Engineer: The target is a DUF6980 domain-containing protein from Actinomycetes, and the binder is a nanobody. Here are both starting sequences.

Target: MSDQCCESMAFHLTWHCDLHEDPFDCPGALVEFIPKFQEYGLIVHDGGTSVIGIAFCPWCGSRLPDSQRDRWFEELDRRGIEPGGDDVPAEFEDDRWLQA
Starting nanobody: QVQLQESGGGLVQPGGSLRLSCAASGFTLRYYDNRWYRQAPGEEREFVAFISGGGGGTNYADSVKGRFTISRDNGKNTLYLQMNSLKPEDTAVYFCVAIDRYANASWGQGTQVTVSS

A model of the two together, with the target as the first chain:
């Protein structure tokens, strides 16, 4: 969505380079939003998919939403489901699992 | 390009020790959650140990608490499992796993540990 805390965050979340479809391959890509965890993070260009979670916008200083990553793992553990396995429910692949 | 390679398995007598290593390439282990799993013949894969990315802590299966220690050497980009007081029940193929910020898992190929007289 375009409802970001500031124009700088909105710009950097939608920025892409001409040469690559994957932002992890674009050296200028700086930030990522992970919908299933409602989490913002900094991209680390180390050859993998490394992301460092952040709590505040680096441009405007606004507090960002708390990550839901720990709850995601706790909910799967409660159901006896192994993360990264073949039996992870489809609603856990995006923000749908957050619905009551 | 993302690769995990386990080593250090082998045959050991009950009460013995082994140290498993898992060398990572193509990514930086510190930014990933890391786990060890094991699978004995005819059994389902089971959780053994966890170490979080960024130093958030460790956790162990009850069956190995006090005997096994997970650790990570960030300078060598390598995950370890120190296994002490080994029992025949610890016989299994041991796998290392790296889980990225998206919760996608990358698995190693496994290393065999056999605890037998």
């Amino acid at each position: 969505m375009s409802d970001q805390c500031c124009e700088s965050m909105a710009f950097h979340l939608t920025w892409h380079c001409d040469l690559h479809e994957d932002p992890f391959d674009c050296p200028g890509a700086l930030v990522e939003f992970i919908p299933k965890f409602q989490e913002y993070g900094l991209i680390v260009h180390d050859g993998g998919t490394s992301v460092i979670g952040i709590a505040f916008c680096p441009w405007c200083g606004s507090r960002l939403p708390d990550s839901q990553r720990d709850r995601w793992f706790e909910e799967l553990d409660r159901r006896g489901i192994e993360p990264g396995g073949d039996d992870v429910p489809a609603e856990f692949e995006d923000d749908r699992w957050l619905q009551a | 390009q993302v690769q995990l390679q386990e080593s250090g398995g082998g045959l050991v007598q009950p009460g013995g020790s082994l140290r498993l290593s898992c060398a990572a390439s193509g990514f930086t282990l510190r930014y990933y959650d890391n786990r060890w799993y094991r699978q004995a013949p005819g059994e389902e894969r089971e959780f053994v140990a966890f170490i979080s990315g960024g130093g958030g802590g460790t956790n162990y299966a009850d069956s190995v608490k006090g005997r096994f220690t997970i650790s990570r050497d960030n300078g060598k980009n390598t995950l370890y499992l120190q296994m002490n007081s080994l029992k025949p029940e610890d016989t299994a193929v041991y796998f290392c796993v790296a889980i990225d910020r998206y919760a996608n898992a990358s698995w190693g190929q496994g290393t065999q540990v056999t605890v037998s007289s």

How does the starting design sit?

Analyst: Everything we discuss, structures and binding effects alike, is computed, and none of it has been measured. In the model, CDR1 and CDR3 do most of the work. In CDR3, the binder's Y102 lies among the target's F24, E32, I34 and V51, and its neighbour A103 sits against F37, W72 and F73. The binder's R101 forms a salt bridge with the target's E39, and D100 hydrogen-bonds to T49. In CDR1, D33 pairs with the target's R69, while T28, Y31 and Y32 follow the target loop from V44 to S50. From the framework, Y37 hydrogen-bonds to the target's E82. CDR2 makes no notable contact.

Engineer: Start with R35V in CDR1, which trades a long, positively charged side chain for a small greasy one. What does it do?

Analyst: It is predicted to impair binding severely, so R35 stays. In the starting model R35 only grazes the target's F73 and P83, and with V35 the prediction no longer settles on a reliable arrangement, so there are no new contacts to compare. The mutation removes a positive charge, but such light contacts don't explain so large a loss.

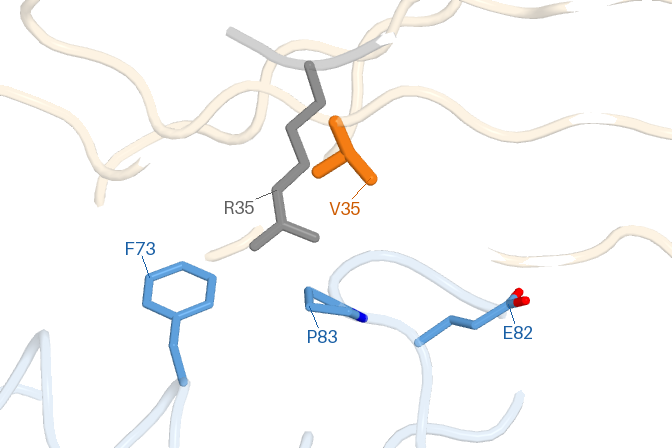
Close-up of R35V, with the old side chain in gray, the new one in orange and the target's F73, E82 and P83 in blue. Here and below, any dashes link polar atoms that lie close in one sampled model; a bond that most other predictions lack is treated as absent in the text.

Engineer: Next is Y102N in CDR3. Asparagine is still polar, but much smaller and not aromatic. How does that variant fare?

Analyst: Predicted binding is greatly reduced, and Y102 stays. The tyrosine packs against the target's F24, I34 and V51 while hydrogen-bonding to E32, and its backbone hydrogen-bonds to K36. With N102 the model gives no dependable pose. A likely reason is that asparagine is too small and too polar to cover that greasy surface.

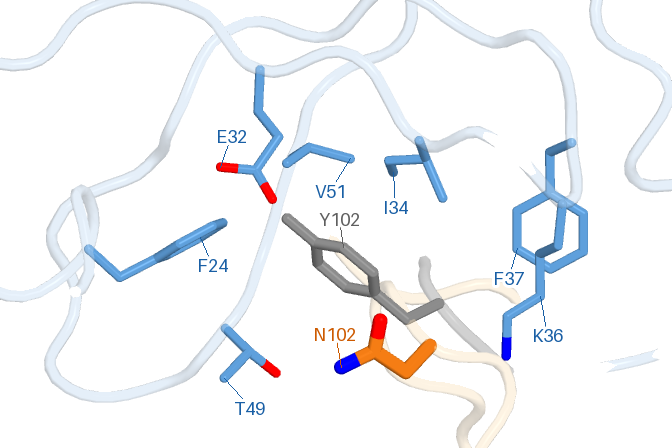
Close-up of Y102N, with the target's F24, E32, I34, K36, F37, T49 and V51 drawn.

Engineer: One residue back in CDR3, R101W swaps a charged side chain for a large aromatic one. Does the target accept it?

Analyst: This mutation is expected to hurt, plainly though not as drastically as the previous two, so R101 remains. The arginine packs on the target's I34, E39 and V51 and forms a salt bridge with E39, despite lying close to the like-charged R69. No trustworthy placement emerges for W101. Tryptophan has bulk for packing but no charge to offer E39, which probably contributes to the loss.

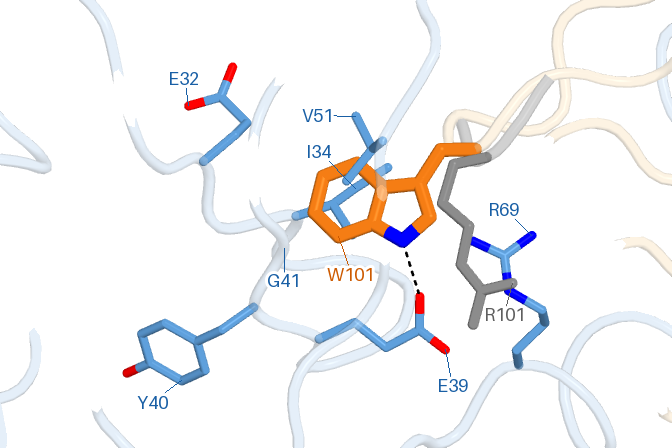
Close-up of R101W, with the target's E32, I34, E39, Y40, G41, V51 and R69 drawn.

Engineer: Back to CDR1 for Y31E, an aromatic ring replaced by a negative charge. What is the prediction?

Analyst: It is predicted to impair binding by a wide margin, and Y31 is kept. The tyrosine rests on the target's V44, S50 and I52, and the model cannot place E31 with any confidence. The acid gives up greasy packing and brings a negative charge towards a loop that already carries the target's D46, so repulsion may play a part.

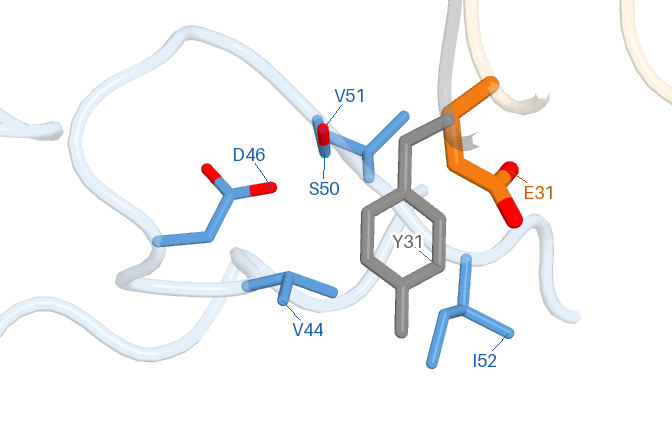
Close-up of Y31E, with the target's V44, D46, S50, V51 and I52 drawn.

Engineer: In CDR3, I99Y replaces a branched greasy side chain with a larger aromatic one that has a hydroxyl. And this variant?

Analyst: Predicted binding is improved, so Y99 is carried forward. I99 only brushes the target's R69 and F73, whereas Y99 packs firmly on F73 and P83. Around it, the binder's R35 now forms a salt bridge with the target's D77, R45 forms one with E82, and D33 packs on F73. In exchange, Y37 loses its hydrogen bond to E82 and R101 its salt bridge with E39. The larger aromatic surface probably suits F73 and P83 better.

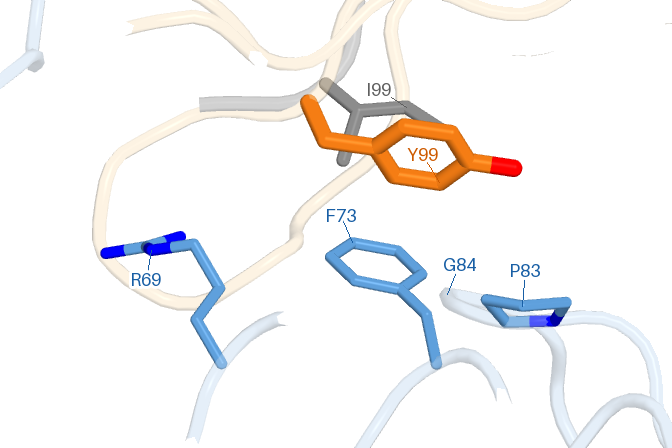
Close-up of I99Y, with the target's R69, F73, P83 and G84 drawn.

Engineer: Then Y99F on that design. It keeps the ring and drops only the hydroxyl. Does that matter?

Analyst: It is expected to hurt, and the best design so far keeps Y99. Both side chains pack on the target's F73 and P83, so the contacts don't show where the loss comes from. The hydroxyl is the only chemical difference, which suggests that it contributes something beyond the packing.

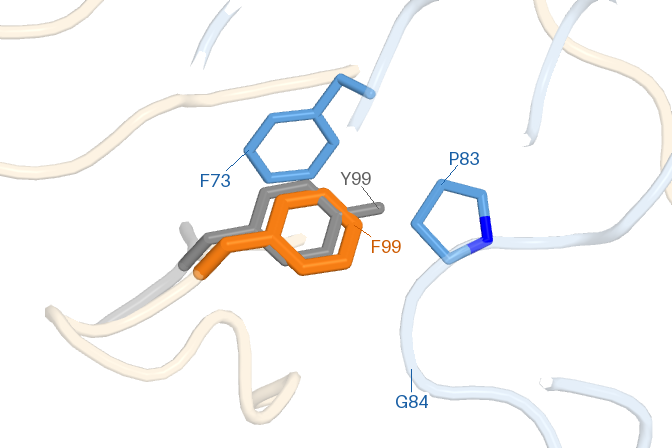
Close-up of Y99F, with the target's F73, P83 and G84 drawn.

Engineer: Now three mutations at once: G26S and R35K in CDR1, with F50I in CDR2. All are fairly conservative. What comes of them?

Analyst: Together they are predicted to impair binding badly, and none is kept. Beforehand, G26 lightly touches the target's G47 and G48, R35 holds its salt bridge with D77, and F50 grazes D70. Afterwards the prediction offers no pose worth reading. Lysine keeps the positive charge at position 35, so charge loss there cannot be the reason. Nothing here separates the three mutations.

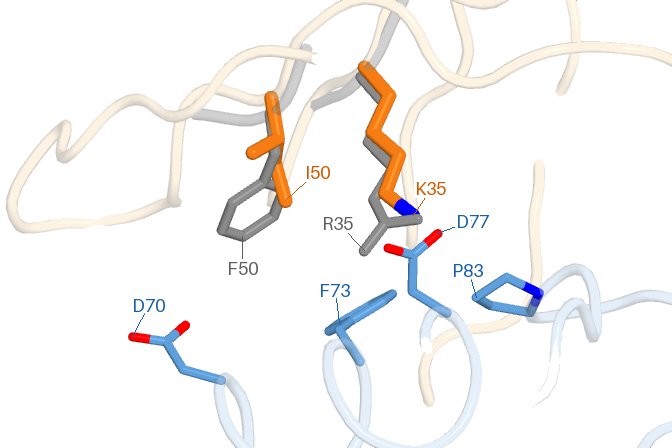
Close-up of R35K and F50I, with the target's D70, F73, D77 and P83 drawn.

Engineer: What about D100Y in CDR3, a small acid exchanged for a bulky aromatic?

Analyst: Predicted binding is reduced, so D100 stays. In the best design so far, the backbone of D100 hydrogen-bonds to the target's R69. In the variant the nanobody takes up a different pose, and Y100 has no lasting contact with the target. The added bulk may be hard to fit in the original arrangement, though a changed pose makes any single cause uncertain.

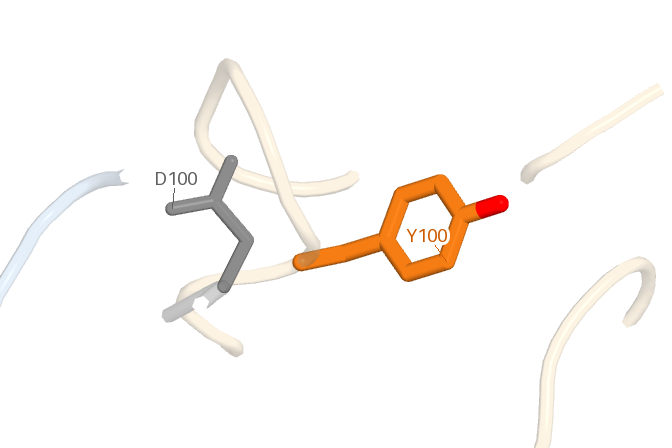
Close-up of D100Y, with the old binder laid onto the new pose and no target residue close enough to be drawn.

Engineer: Another combination: G26A in CDR1, S52N in CDR2 and Y99L in CDR3. How does it do?

Analyst: It is predicted to impair binding heavily, and all three mutations are dropped. L99 still packs on the target's F73 but no longer on P83. A26 gains a backbone hydrogen bond with G48, while N52 finds no stable partner. Elsewhere, the salt bridges from the binder's R35 to D77 and R45 to E82 disappear, although R101 regains E39 and Y37 regains E82. Losing the aromatic ring at 99 could well matter, but the variant doesn't isolate it.

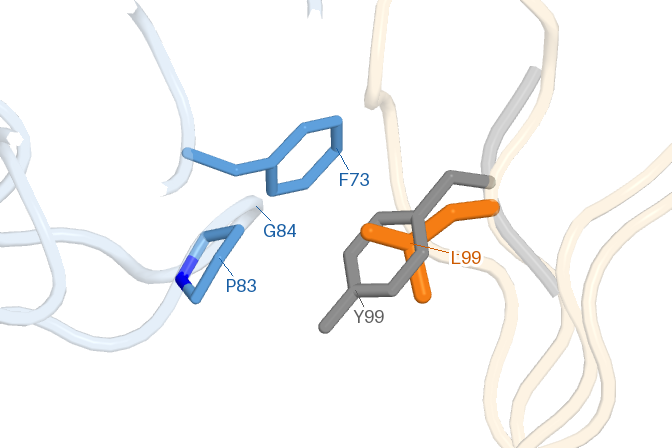
Close-up of Y99L, with the target's F73, P83 and G84 drawn.

Engineer: G53S in CDR2 adds just a small polar side chain. Does it register?

Analyst: Predicted binding is essentially unchanged, so G53 stays for now. The glycine has no steady target contact, and S53 merely skims the target's R69. Nearby, the binder's F50 now packs on F73. Such a small side chain at the edge of the contact may simply have little to work with.

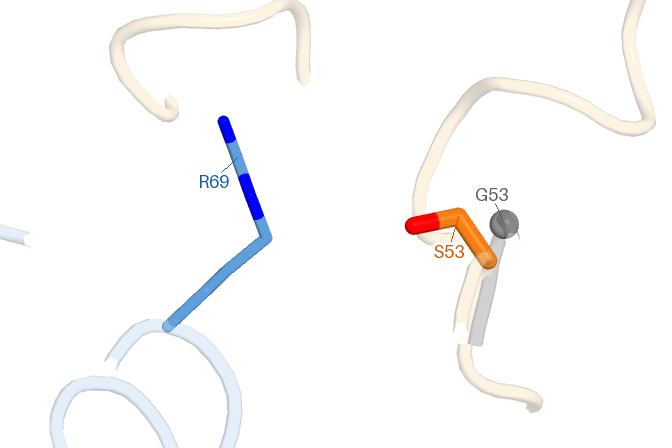
Close-up of G53S, with the target's R69 drawn.

Engineer: Position 31 again, this time Y31R, which brings a positive charge instead of a negative one. What happens?

Analyst: Binding is predicted to stay about level, and Y31 is retained. R31 keeps its packing on the target's S50 but gives up V44 and I52. T28 loses its side-chain hydrogen bond to D46, and Y32 exchanges its bond to the backbone of T49 for one to the backbone of V51, while also packing on R69. These gains and losses may roughly cancel. A positive charge is presumably easier to accept near D46 than the glutamate was.

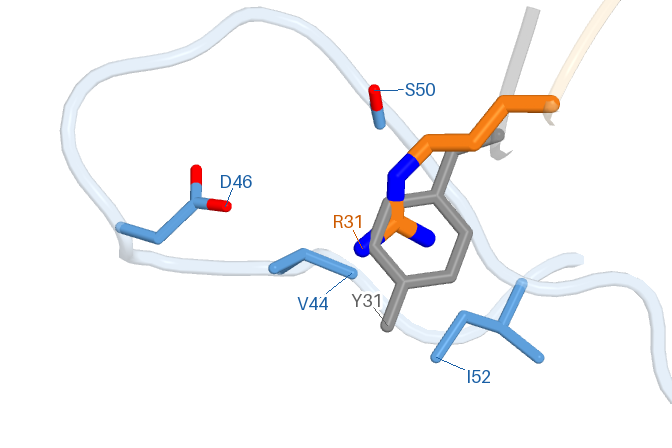
Close-up of Y31R, with the target's V44, D46, S50 and I52 drawn.

Engineer: Next, three together: Y31G and Y32E in CDR1, plus Y102M in CDR3. Three tyrosines go. What is the result?

Analyst: Perhaps surprisingly, predicted binding is about the same, and the tyrosines stay. G31 and E32 on the binder have no steady target contact, so the packing on V44, S50 and I52 and the hydrogen bond to the backbone of T49 are gone. M102 still packs on the target's I34, adds K36 and keeps its backbone hydrogen bond there, but loses the hydrogen bond to the target's E32. Methionine is large and greasy enough to keep some packing, unlike asparagine. The lost contacts don't explain the level result, and one mutation may be masking another.

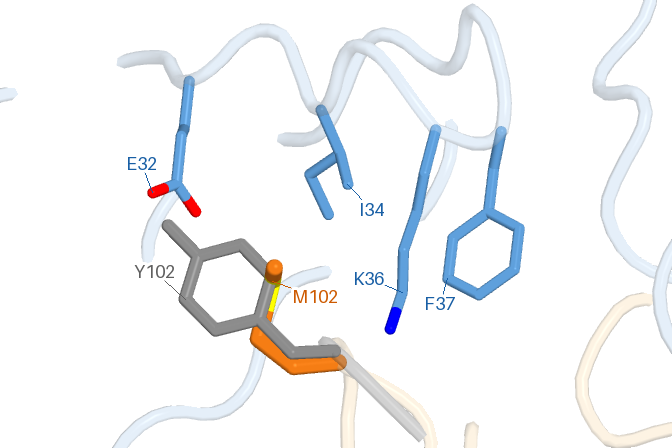
Close-up of Y102M, with the target's E32, I34, K36 and F37 drawn.

Engineer: Now S52R and G57R, both in CDR2, with A105P in CDR3. That means two new positive charges and a proline. Where does this lead?

Analyst: The trio is predicted to improve binding, and all three mutations are carried forward. S52 only touches the target's D70 in passing, and G57 and A105 have no steady contact. Now R52 and R57 both form salt bridges with D70, and P105 packs on G84. Opposite charges meeting at D70 are a sensible explanation, but the credit belongs to the group.

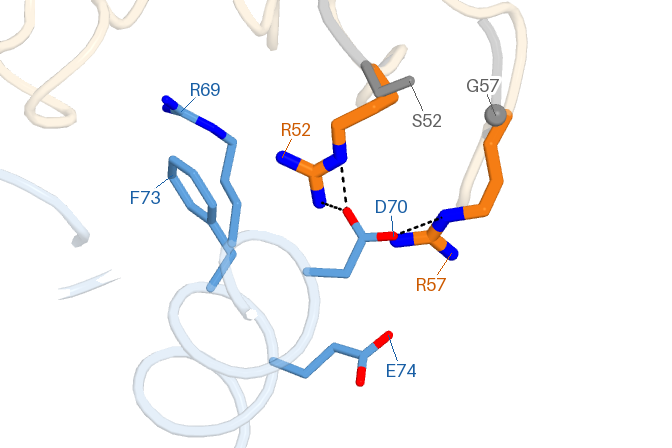
Close-up of S52R and G57R, with the target's R69, D70, F73 and E74 drawn.

Engineer: R57N tests one member of that group, replacing the charge with a neutral polar side chain. Is R57 needed?

Analyst: Apparently not: predicted binding is unchanged. N57 loses the salt bridge with the target's D70 and makes no steady contact in its place, while the binder's Y37 now packs on E82. Since R52 also pairs with D70 in the best design so far, the second arginine may be largely redundant. It stays in the design, because removing it brings no gain.

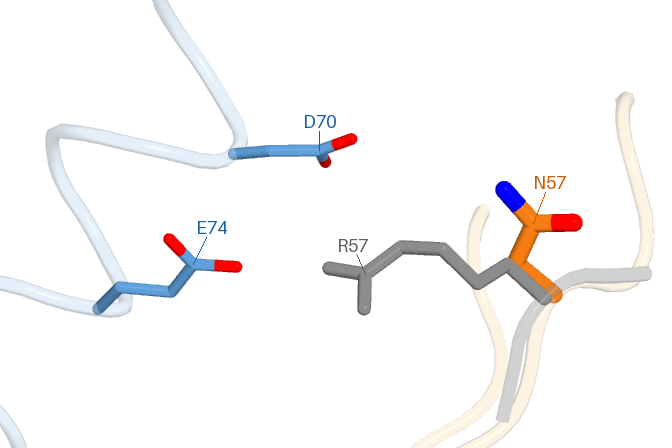
Close-up of R57N, with the target's D70 and E74 drawn.

Engineer: Try G53S once more, now beside R52 and R57. Does the new setting change the answer?

Analyst: It does: this time the mutation is predicted to improve binding, and S53 is carried forward. Yet neither G53 nor S53 has a steady target contact. The binder's R101 swaps a backbone hydrogen bond with T49 for one with S50, and R52 comes close to the like-charged R69, which should be no help. The contacts don't explain the gain. It appears to depend on the surrounding sequence.

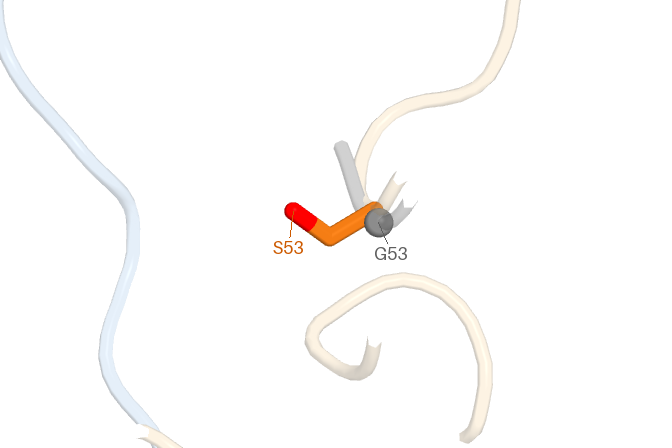
Close-up of G53S in the newer design, with no target residue close enough to be drawn.

Engineer: And Y32M in CDR1, R52S in CDR2 and Y99M in CDR3, all together?

Analyst: The combination is predicted to impair binding drastically, and none of it is kept. Y32 hydrogen-bonds to the backbone of the target's T49 and packs on S50. R52 pairs with D70, and Y99 packs on F73 and P83 while hydrogen-bonding to the backbone of P83. The model finds no convincing pose for the replacements. Two aromatic rings and a charge vanish at once, which plausibly hurts, but their shares can't be separated.

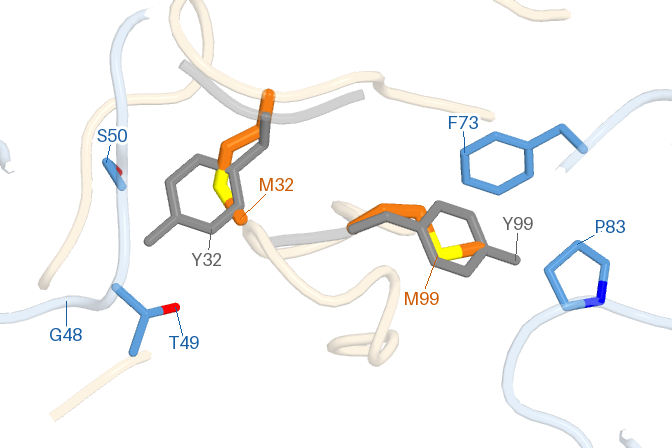
Close-up of Y99M and Y32M, with the target's G48, T49, S50, F73 and P83 drawn.

Engineer: Which design comes out on top, then?

Analyst: The one carrying I99Y, S52R, G57R, A105P and G53S. It is predicted to bind far better than the starting design, with a confidently modelled interface.

Best design: QVQLQESGGGLVQPGGSLRLSCAASGFTLRYYDNRWYRQAPGEEREFVAFIRSGGGRTNYADSVKGRFTISRDNGKNTLYLQMNSLKPEDTAVYFCVAYDRYANPSWGQGTQVTVSS

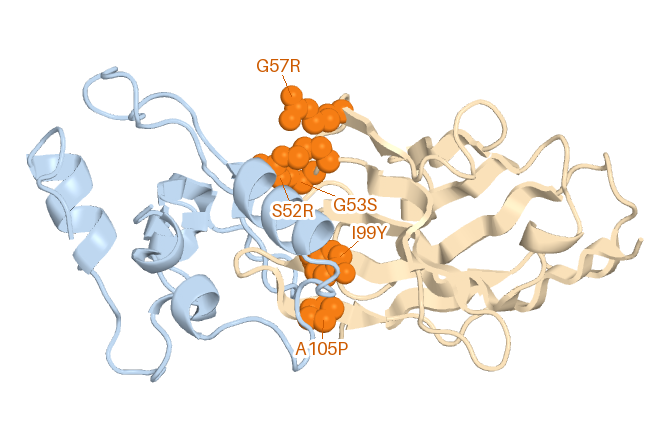
The whole final complex, with the target in pale blue, the binder in pale orange and the side chains that differ from the start as orange spheres.

Engineer: So what does this target want from a binder?

Analyst: The predictions favor a CDR3 that carries the core. Position 99 wants tyrosine: isoleucine and phenylalanine both do worse, and leucine and methionine appear only in losing combinations. At 102, a large side chain that can pack on I34 looks best. Tyrosine also reaches the target's E32, methionine is tolerated in one combination, and small, polar asparagine is to be avoided. Keep arginine at 101, where the final model pairs it with the target's D22 and E32, and keep aspartate at 100; a bulky aromatic is predicted to hurt at either.

In CDR1, keep arginine at 35, which faces D77 in the final model. Valine is predicted to be very costly there, while lysine was tested only in a losing group. Position 31 is more forgiving, accepting tyrosine or arginine, but a negative charge should stay away. The evidence at 32 is mixed, since both replacements came in combinations.

In CDR2, a positive charge facing D70 is a reasonable choice. Arginine at 52 arrived with a winning group, and arginine at 57 seems dispensable beside it. Serine at 53 helps only in the later setting, for reasons the contacts don't reveal, so a mutation that does nothing in one design may merit another try after its surroundings change.